Designing a minibinder for an AsnC/Lrp ligand binding domain

The target was a transcription regulator AsnC/Lrp ligand binding domain-containing protein from candidate phyla bacteria.

Target sequence: MAVHAYVLIRCEGGKMKQVVEQLRKKEHVVRANTVFGDYDIICRIKVSEMPSSFSVLRLEEVVVDEIQKIKGVLNTNTHIVTSMDPHLDQK

Starting binder sequence: SRLERLARAFVDNVEEMLLGIKSESTRQALLYMRLKDIEDEFKDYPELKEEFMRLVAELFVERGFPRPVFPEEEGEDSVEAVSARAARRLQ

The two are predicted to dock like this:
């Protein structure tokens, strides 16, 4: 079972294209797009771990160790998806 | 119904994410990205997709949000394009 999240990213001035390009190379990054407003990038990530209870922990590791470490990233804000997979509803 | 339950859960989760965002341009970009991602999950079930998206639109309007930009209405426009249009409307 996969856990998805949307990571909102603020970048150093002039760095958002470089950061987006680095994000798109990351294994867990599904897509990343520059935006206008109080954030510069919205990045969707997906983590699948066995057992699935480790997926949230792994998601935090991806944000801290991979995304926040990209040169030009100032800060991030992560929102976990709670209802993404309609075929898993058996009832 | 089961589909109505999924639509309510989706809208609830999106609203929670939007509460942390101040800029309308970033809010519209996130909303569009969420709609595009869920549309992809329904791509093999076009009748279900159409009904789900209709339910989602009704729920957003009932809750006092502006009608969202849906991927089918906008064609293949990018998240960046939606964000830029939202930013221009605030001028």

All structures and effects on binding described here are computed predictions that have not been tested by experiment.

Round 1 swapped binder Glu47 to Asp and was expected to leave binding about the same. Neither side chain made steady contact with the target from this spot in helix 3, so shortening it while keeping its charge probably mattered little. Binder Phe42 lost contact with target Pro86 at no evident cost. The starting design remained the running best.

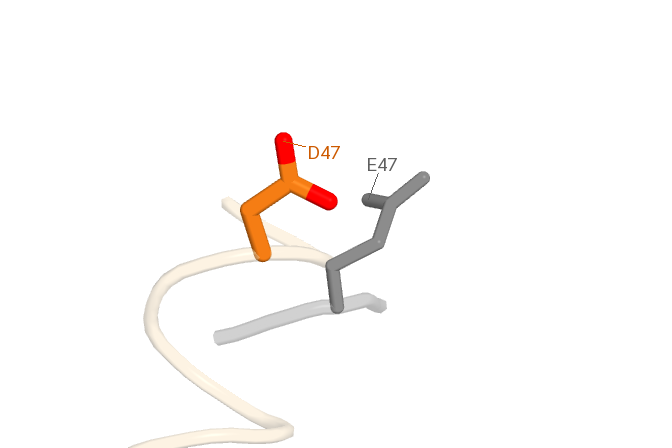
Binder Glu47 to Asp, with the old side chain gray and the new one orange; target residues, blue in the close-ups, are too distant to appear here. Here and below, any dashes link polar atoms that lie close in one sampled model; the text goes by what most predictions agree on, which may be fewer bonds.

In round 2, binder Arg34 to Pro and Glu80 to Ser were together expected to hurt binding badly. Arg34, in helix 2, had rested against target Tyr6, and Glu80, in helix 4, against target Thr34. The variant could not be placed reliably on the target. Proline lacks the backbone NH that a helix uses for hydrogen bonding and may have distorted helix 2, but either swap could have been responsible.

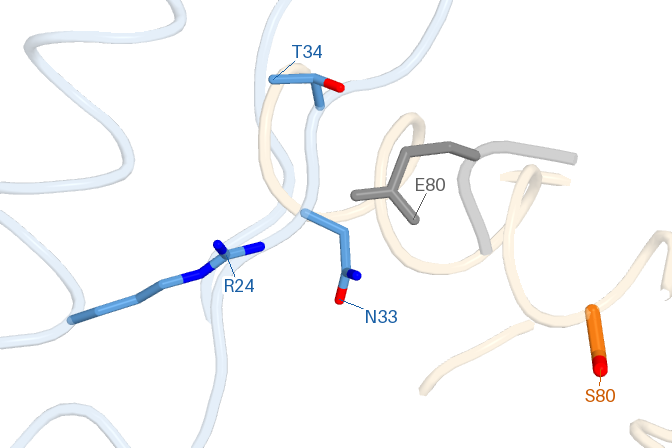
Binder Glu80 to Ser, laid onto the earlier design's pose, with target Arg24, Asn33 and Thr34.

Round 3 tried binder Met33 to Asp, which was expected to hurt severely. From helix 2, the methionine had lain against target Tyr6, Arg31 and Ile42, all on strands. With aspartate, no dependable binding arrangement emerged. This patch probably needs a long, nonpolar side chain, since a short carboxylate covers less surface and is costly to bury.

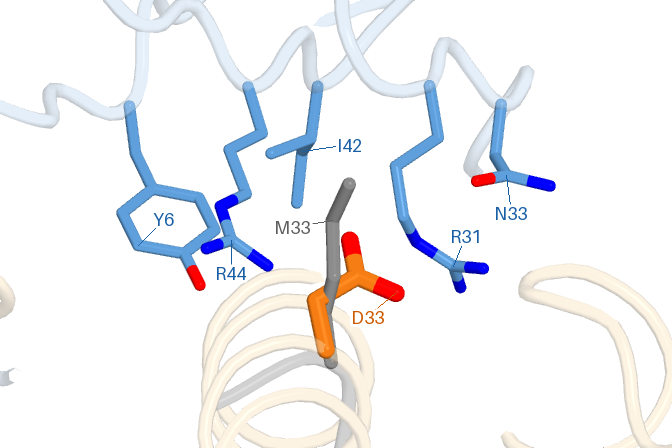
Binder Met33 to Asp, laid onto the earlier design's pose, with target Tyr6, Arg31, Asn33, Ile42 and Arg44.

Binder Met17 to Asn, in round 4, was expected to hurt. The methionine had reached from helix 1 to target Tyr6, His79 and Val81, whereas asparagine kept only His79. The smaller, polar side chain apparently left a largely hydrophobic surface less well covered.

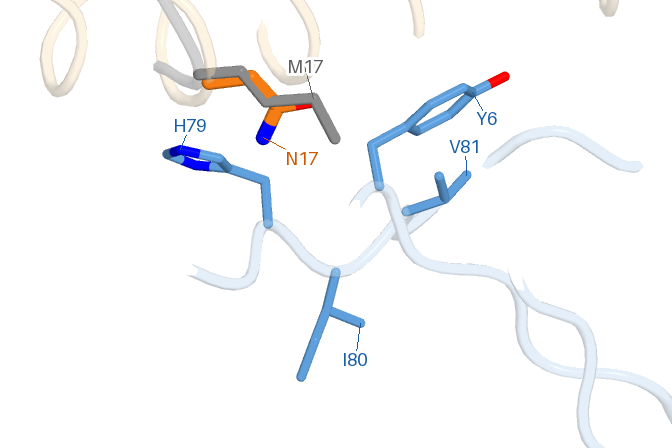
Binder Met17 to Asn, with target Tyr6, His79, Ile80 and Val81.

Round 5 swapped binder Arg34 to His, and the change was expected to hurt greatly. The arginine had leaned on target Tyr6, while the histidine variant had no trustworthy pose. This showed that position 34 was sensitive even without a proline. Arginine's long, flexible side chain may reach the tyrosine in a way that a compact ring cannot.

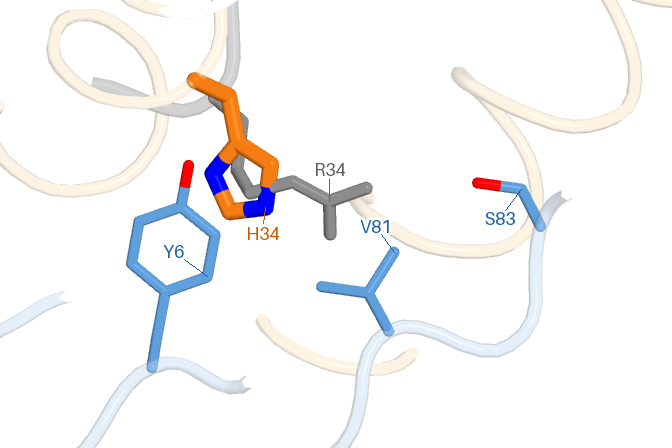
Binder Arg34 to His, with target Tyr6, Val81 and Ser83.

Round 6 paired binder Asn13 to Ala with Glu80 to Asp, a combination expected to hurt badly. Asn13, in helix 1, had hydrogen-bonded to target Thr82, and Glu80 had touched target Thr34. The variant's position on the target was uncertain. An alanine side chain cannot hydrogen-bond and aspartate has less reach than glutamate, so either loss might have mattered.

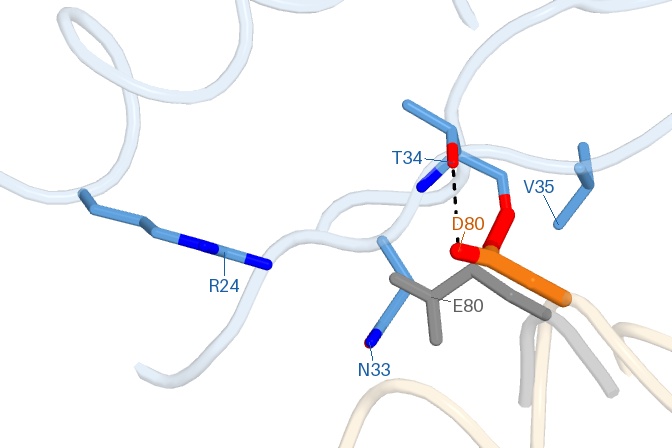
Binder Glu80 to Asp, with target Arg24, Asn33, Thr34 and Val35.

For round 7, binder Ile21 to Ser and Ala29 to Phe were jointly expected to hurt severely. Ile21, in the loop after helix 1, had made a hydrophobic contact with target Leu8, and Ala29, in helix 2, had sat against target Val35. No convincing complex was predicted. Serine may have given up useful nonpolar surface, or phenylalanine may have crowded a close fit.

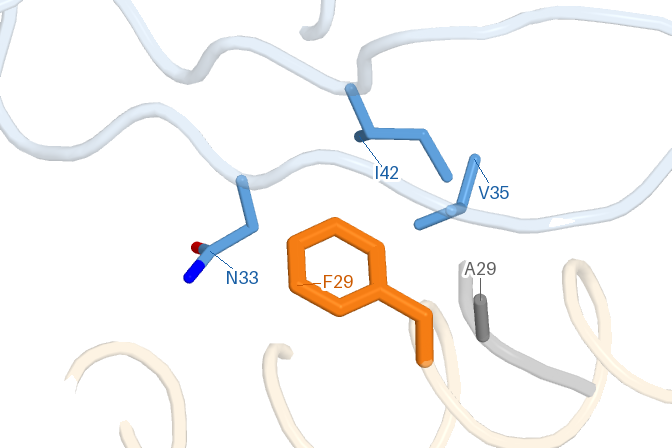
Binder Ala29 to Phe, with target Asn33, Val35 and Ile42.

Binder Ala29 to Leu and Asp37 to Ser came together in round 8 and were expected to hurt greatly, leaving no reliable pose. Leucine added bulk where alanine had met target Val35. Asp37, also in helix 2, had hydrogen-bonded to target Tyr6 and formed salt bridges with target Arg31 and Arg44, a charge pairing that serine cannot supply. Crowding and lost attraction were both plausible causes.

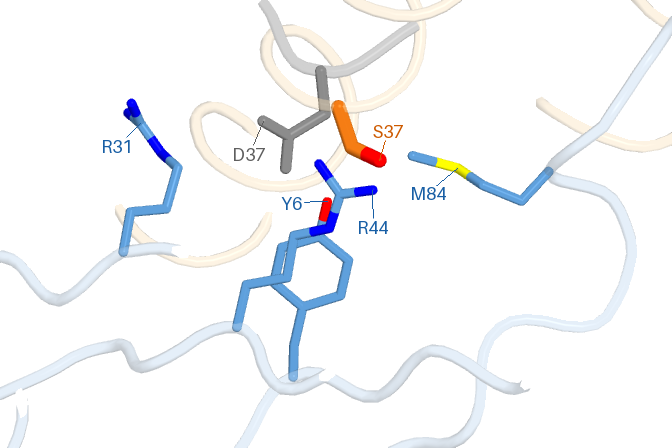
Binder Asp37 to Ser, laid onto the earlier design's pose, with target Tyr6, Arg31, Arg44 and Met84.

Round 9 made the single swap of binder Glu80 to Pro, expected to hurt badly. The glutamate had lain against target Thr34, and the proline variant could not be positioned with confidence. Every variant lacking Glu80 had fared poorly, which suggested that its side chain was useful. Only this round isolated the position, however, and proline could also have disturbed helix 4.

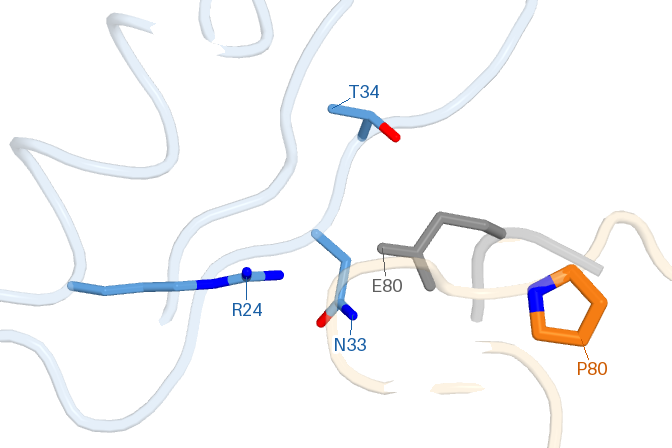
Binder Glu80 to Pro, laid onto the earlier design's pose, with target Arg24, Asn33 and Thr34.

In round 10, binder Asn13 to Asp and Ala29 to Gly were together expected to help. Aspartate kept the hydrogen bond to target Thr82, while glycine only grazed target Val35 and Ile42. Elsewhere, binder Asp40 gained a salt bridge with target Arg31, binder Met33 met target Asn33, and binder Leu6 met target Leu88, though binder Phe42 left target Pro86. Glycine may have let helix 2 settle more comfortably, or aspartate may have been the better hydrogen-bond acceptor. Neither could be credited alone, and both were carried forward in the new running best.

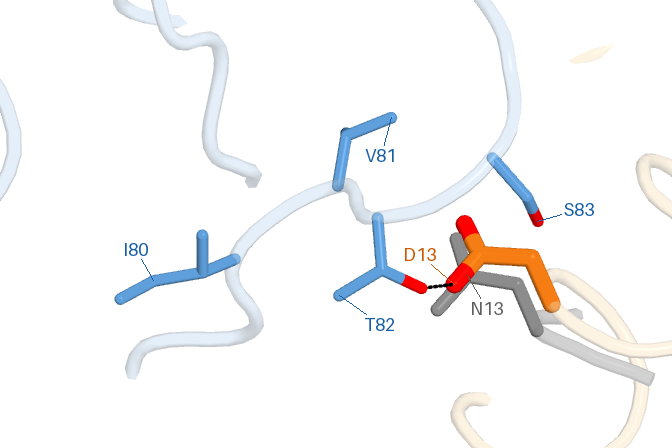
Binder Asn13 to Asp, with target Ile80, Val81, Thr82 and Ser83.

Round 11 swapped binder Phe10 to Gln, which was expected to help. In helix 1, the phenylalanine had only brushed target Ser83. Glutamine sat against that serine and hydrogen-bonded to both its side chain and its backbone. Binder Asp13 also engaged target Val81 and Thr82 more fully, while binder Leu6 lost target Leu88 and binder Ser23 eased away from target Asp38. An amide, which can both donate and accept hydrogen bonds, seemed to suit this polar loop better than an aromatic ring. Gln10 joined the running best.

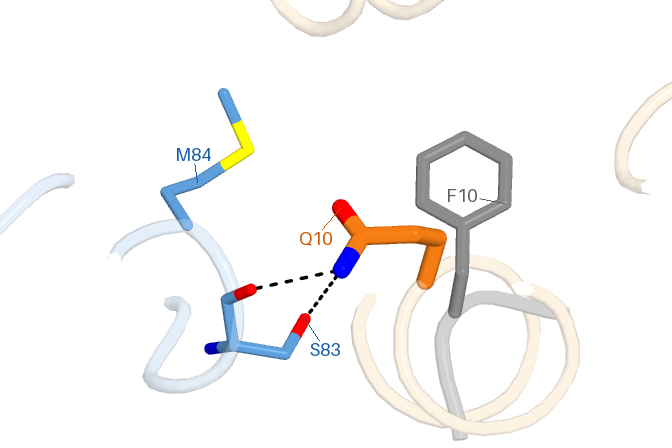
Binder Phe10 to Gln, with target Ser83 and Met84.

Round 12 combined binder Glu16 to Arg with Arg34 to Phe and was expected to hurt. Glu16, in helix 1, had no steady contact, and its replacement just skimmed target Ile80. In the running best, Arg34 touched target Tyr6 and Met84 and hydrogen-bonded to target Ser83, but phenylalanine kept only Met84. Binder Ala9 and Gln10 lost their hydrogen bonds to target Ser83 and met target Thr82 instead. Removing Arg34 was the likelier cause given round 5, although the swaps were not separated.

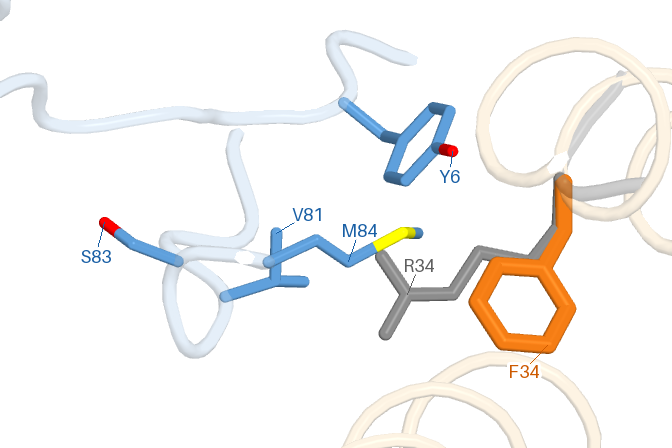
Binder Arg34 to Phe, with target Tyr6, Val81, Ser83 and Met84.

Binder Gln10 to Trp and Ser25 to Trp, the swaps of round 13, were expected to hurt severely. Trp10 touched target Met84 but made none of glutamine's bonds to target Ser83, and binder Ala9 and Asp13 lost theirs too. Ser25, in helix 2, had hydrogen-bonded to the backbone of target Phe36 and Gly37, whereas Trp25 merely rested against them. At both sites bulk replaced hydrogen bonding, probably a poor trade, though each swap's share was unknown.

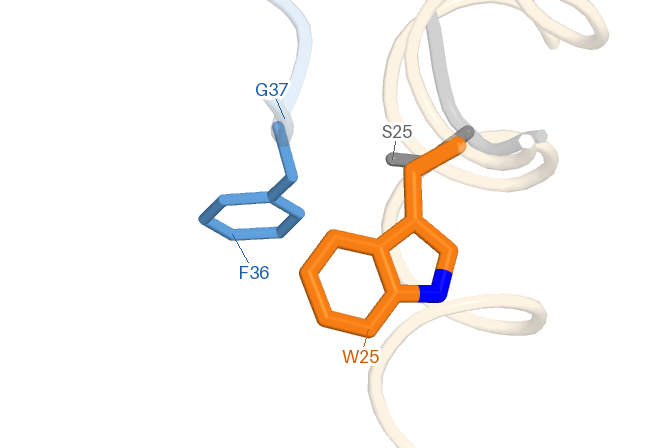
Binder Ser25 to Trp, with target Phe36 and Gly37.

Round 14 tried binder Leu6 to Phe, expected to hurt greatly. Leu6, in helix 1, had no steady contact in the running best, and phenylalanine reached target Asp85, Pro86 and Leu88. Yet binder Ala9 and Asp13 each lost a hydrogen bond to target Ser83, and binder Met17 traded target Leu8 for Val81. The ring may have gained its contacts by shifting the helix or the target loop out of a better fit.

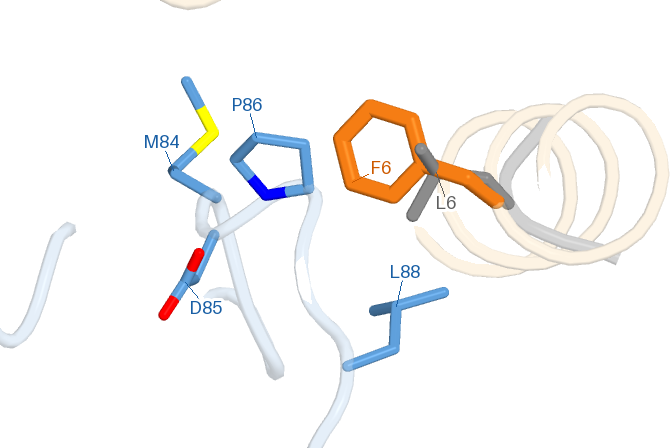
Binder Leu6 to Phe, with target Met84, Asp85, Pro86 and Leu88.

In round 15, binder Ala9 to Val and Glu41 to Lys were expected to hurt badly, and no credible pose remained. Ala9, in helix 1, had hydrogen-bonded through its backbone to target Ser83. Glu41, in helix 2, had touched target Met84 and formed salt bridges with target Arg44 and Lys46. Lysine would face those positive charges with its own, a likely source of repulsion, but branched valine might also have crowded the loop.

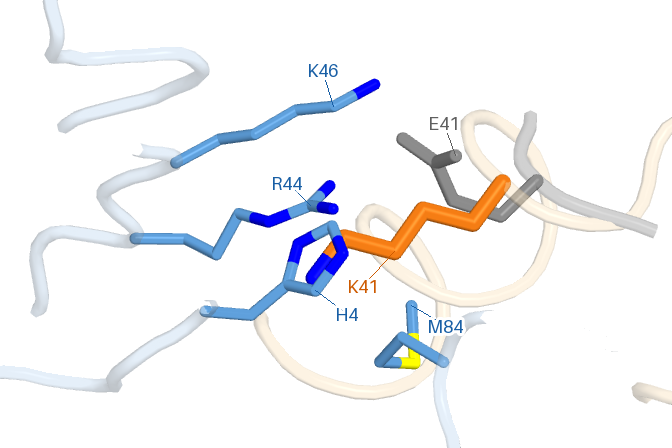
Binder Glu41 to Lys, laid onto the earlier design's pose, with target His4, Arg44, Lys46 and Met84.

Round 16 swapped binder Leu48 to Glu and was expected to hurt. The leucine, in helix 3, had no steady target contact. Glutamate hydrogen-bonded to target His87, which binder Tyr45 also came to touch. Meanwhile, binder Gln10 and Asp13 each lost a hydrogen bond to target Ser83. The new attraction may have drawn the target's loop away from more useful partners.

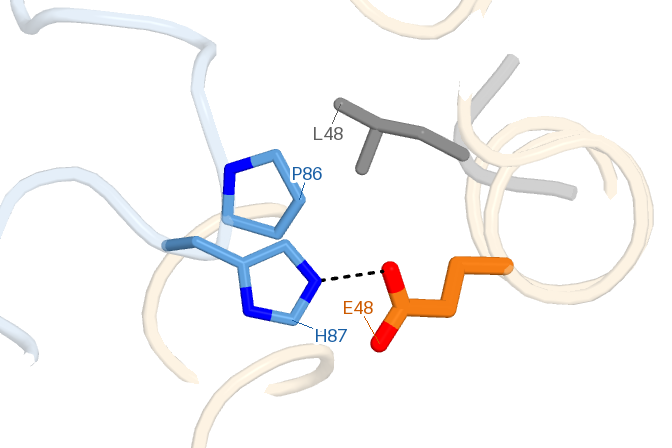
Binder Leu48 to Glu, with the old binder laid onto the new pose, beside target Pro86 and His87.

The best design overall came from round 11 and carried Phe10 to Gln, Asn13 to Asp and Ala29 to Gly. Its interface was modeled with confidence, and it was expected to bind far better than the starting design.

Final binder sequence: SRLERLARAQVDDVEEMLLGIKSESTRQGLLYMRLKDIEDEFKDYPELKEEFMRLVAELFVERGFPRPVFPEEEGEDSVEAVSARAARRLQ

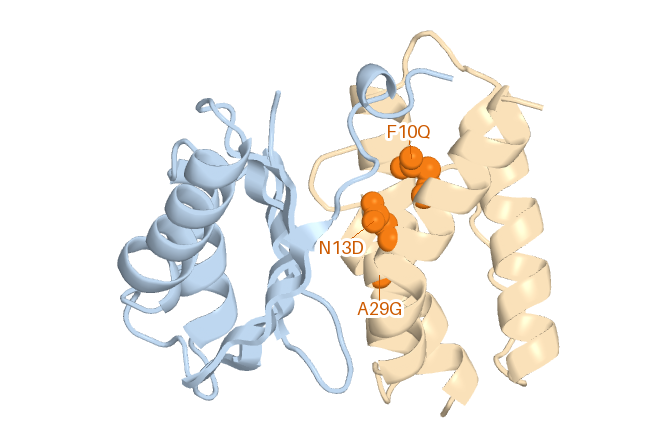
The final complex, with the target pale blue, the binder pale orange and the side chains that differ from the start as orange spheres.

The predictions favored a binder that covered the target's strands with long side chains: Met17 and Met33 around target Tyr6, with Arg34 alongside and Ile21 and Leu30 meeting target Leu8 and Ile42. Target Thr82 and Ser83 were best served by polar partners, binder Gln10 and Asp13. Acidic binder residues 37, 40 and 41 complemented target Arg31, Arg44 and Lys46, while small hydroxyl side chains at binder positions 23, 25 and 26 hydrogen-bonded to the target loop spanning Phe36 to Tyr39. Binder Glu80 beside target Thr34 and a very small residue at binder position 29 also looked preferable. Apart from positions 10, 17, 33, 34 and 80, these preferences rested on paired swaps or modeled contacts alone.

The predictions argued against short polar replacements for the binder's methionines, rings at its position 34, proline in its contacting helices, and loss of negative charge opposite the target's basic patch. They also disfavored extra bulk at binder positions 6, 10, 25 and 29, though only position 6 was isolated. New contacts farther along the target's tail did not pay when they came at the expense of hydrogen bonds to target Ser83.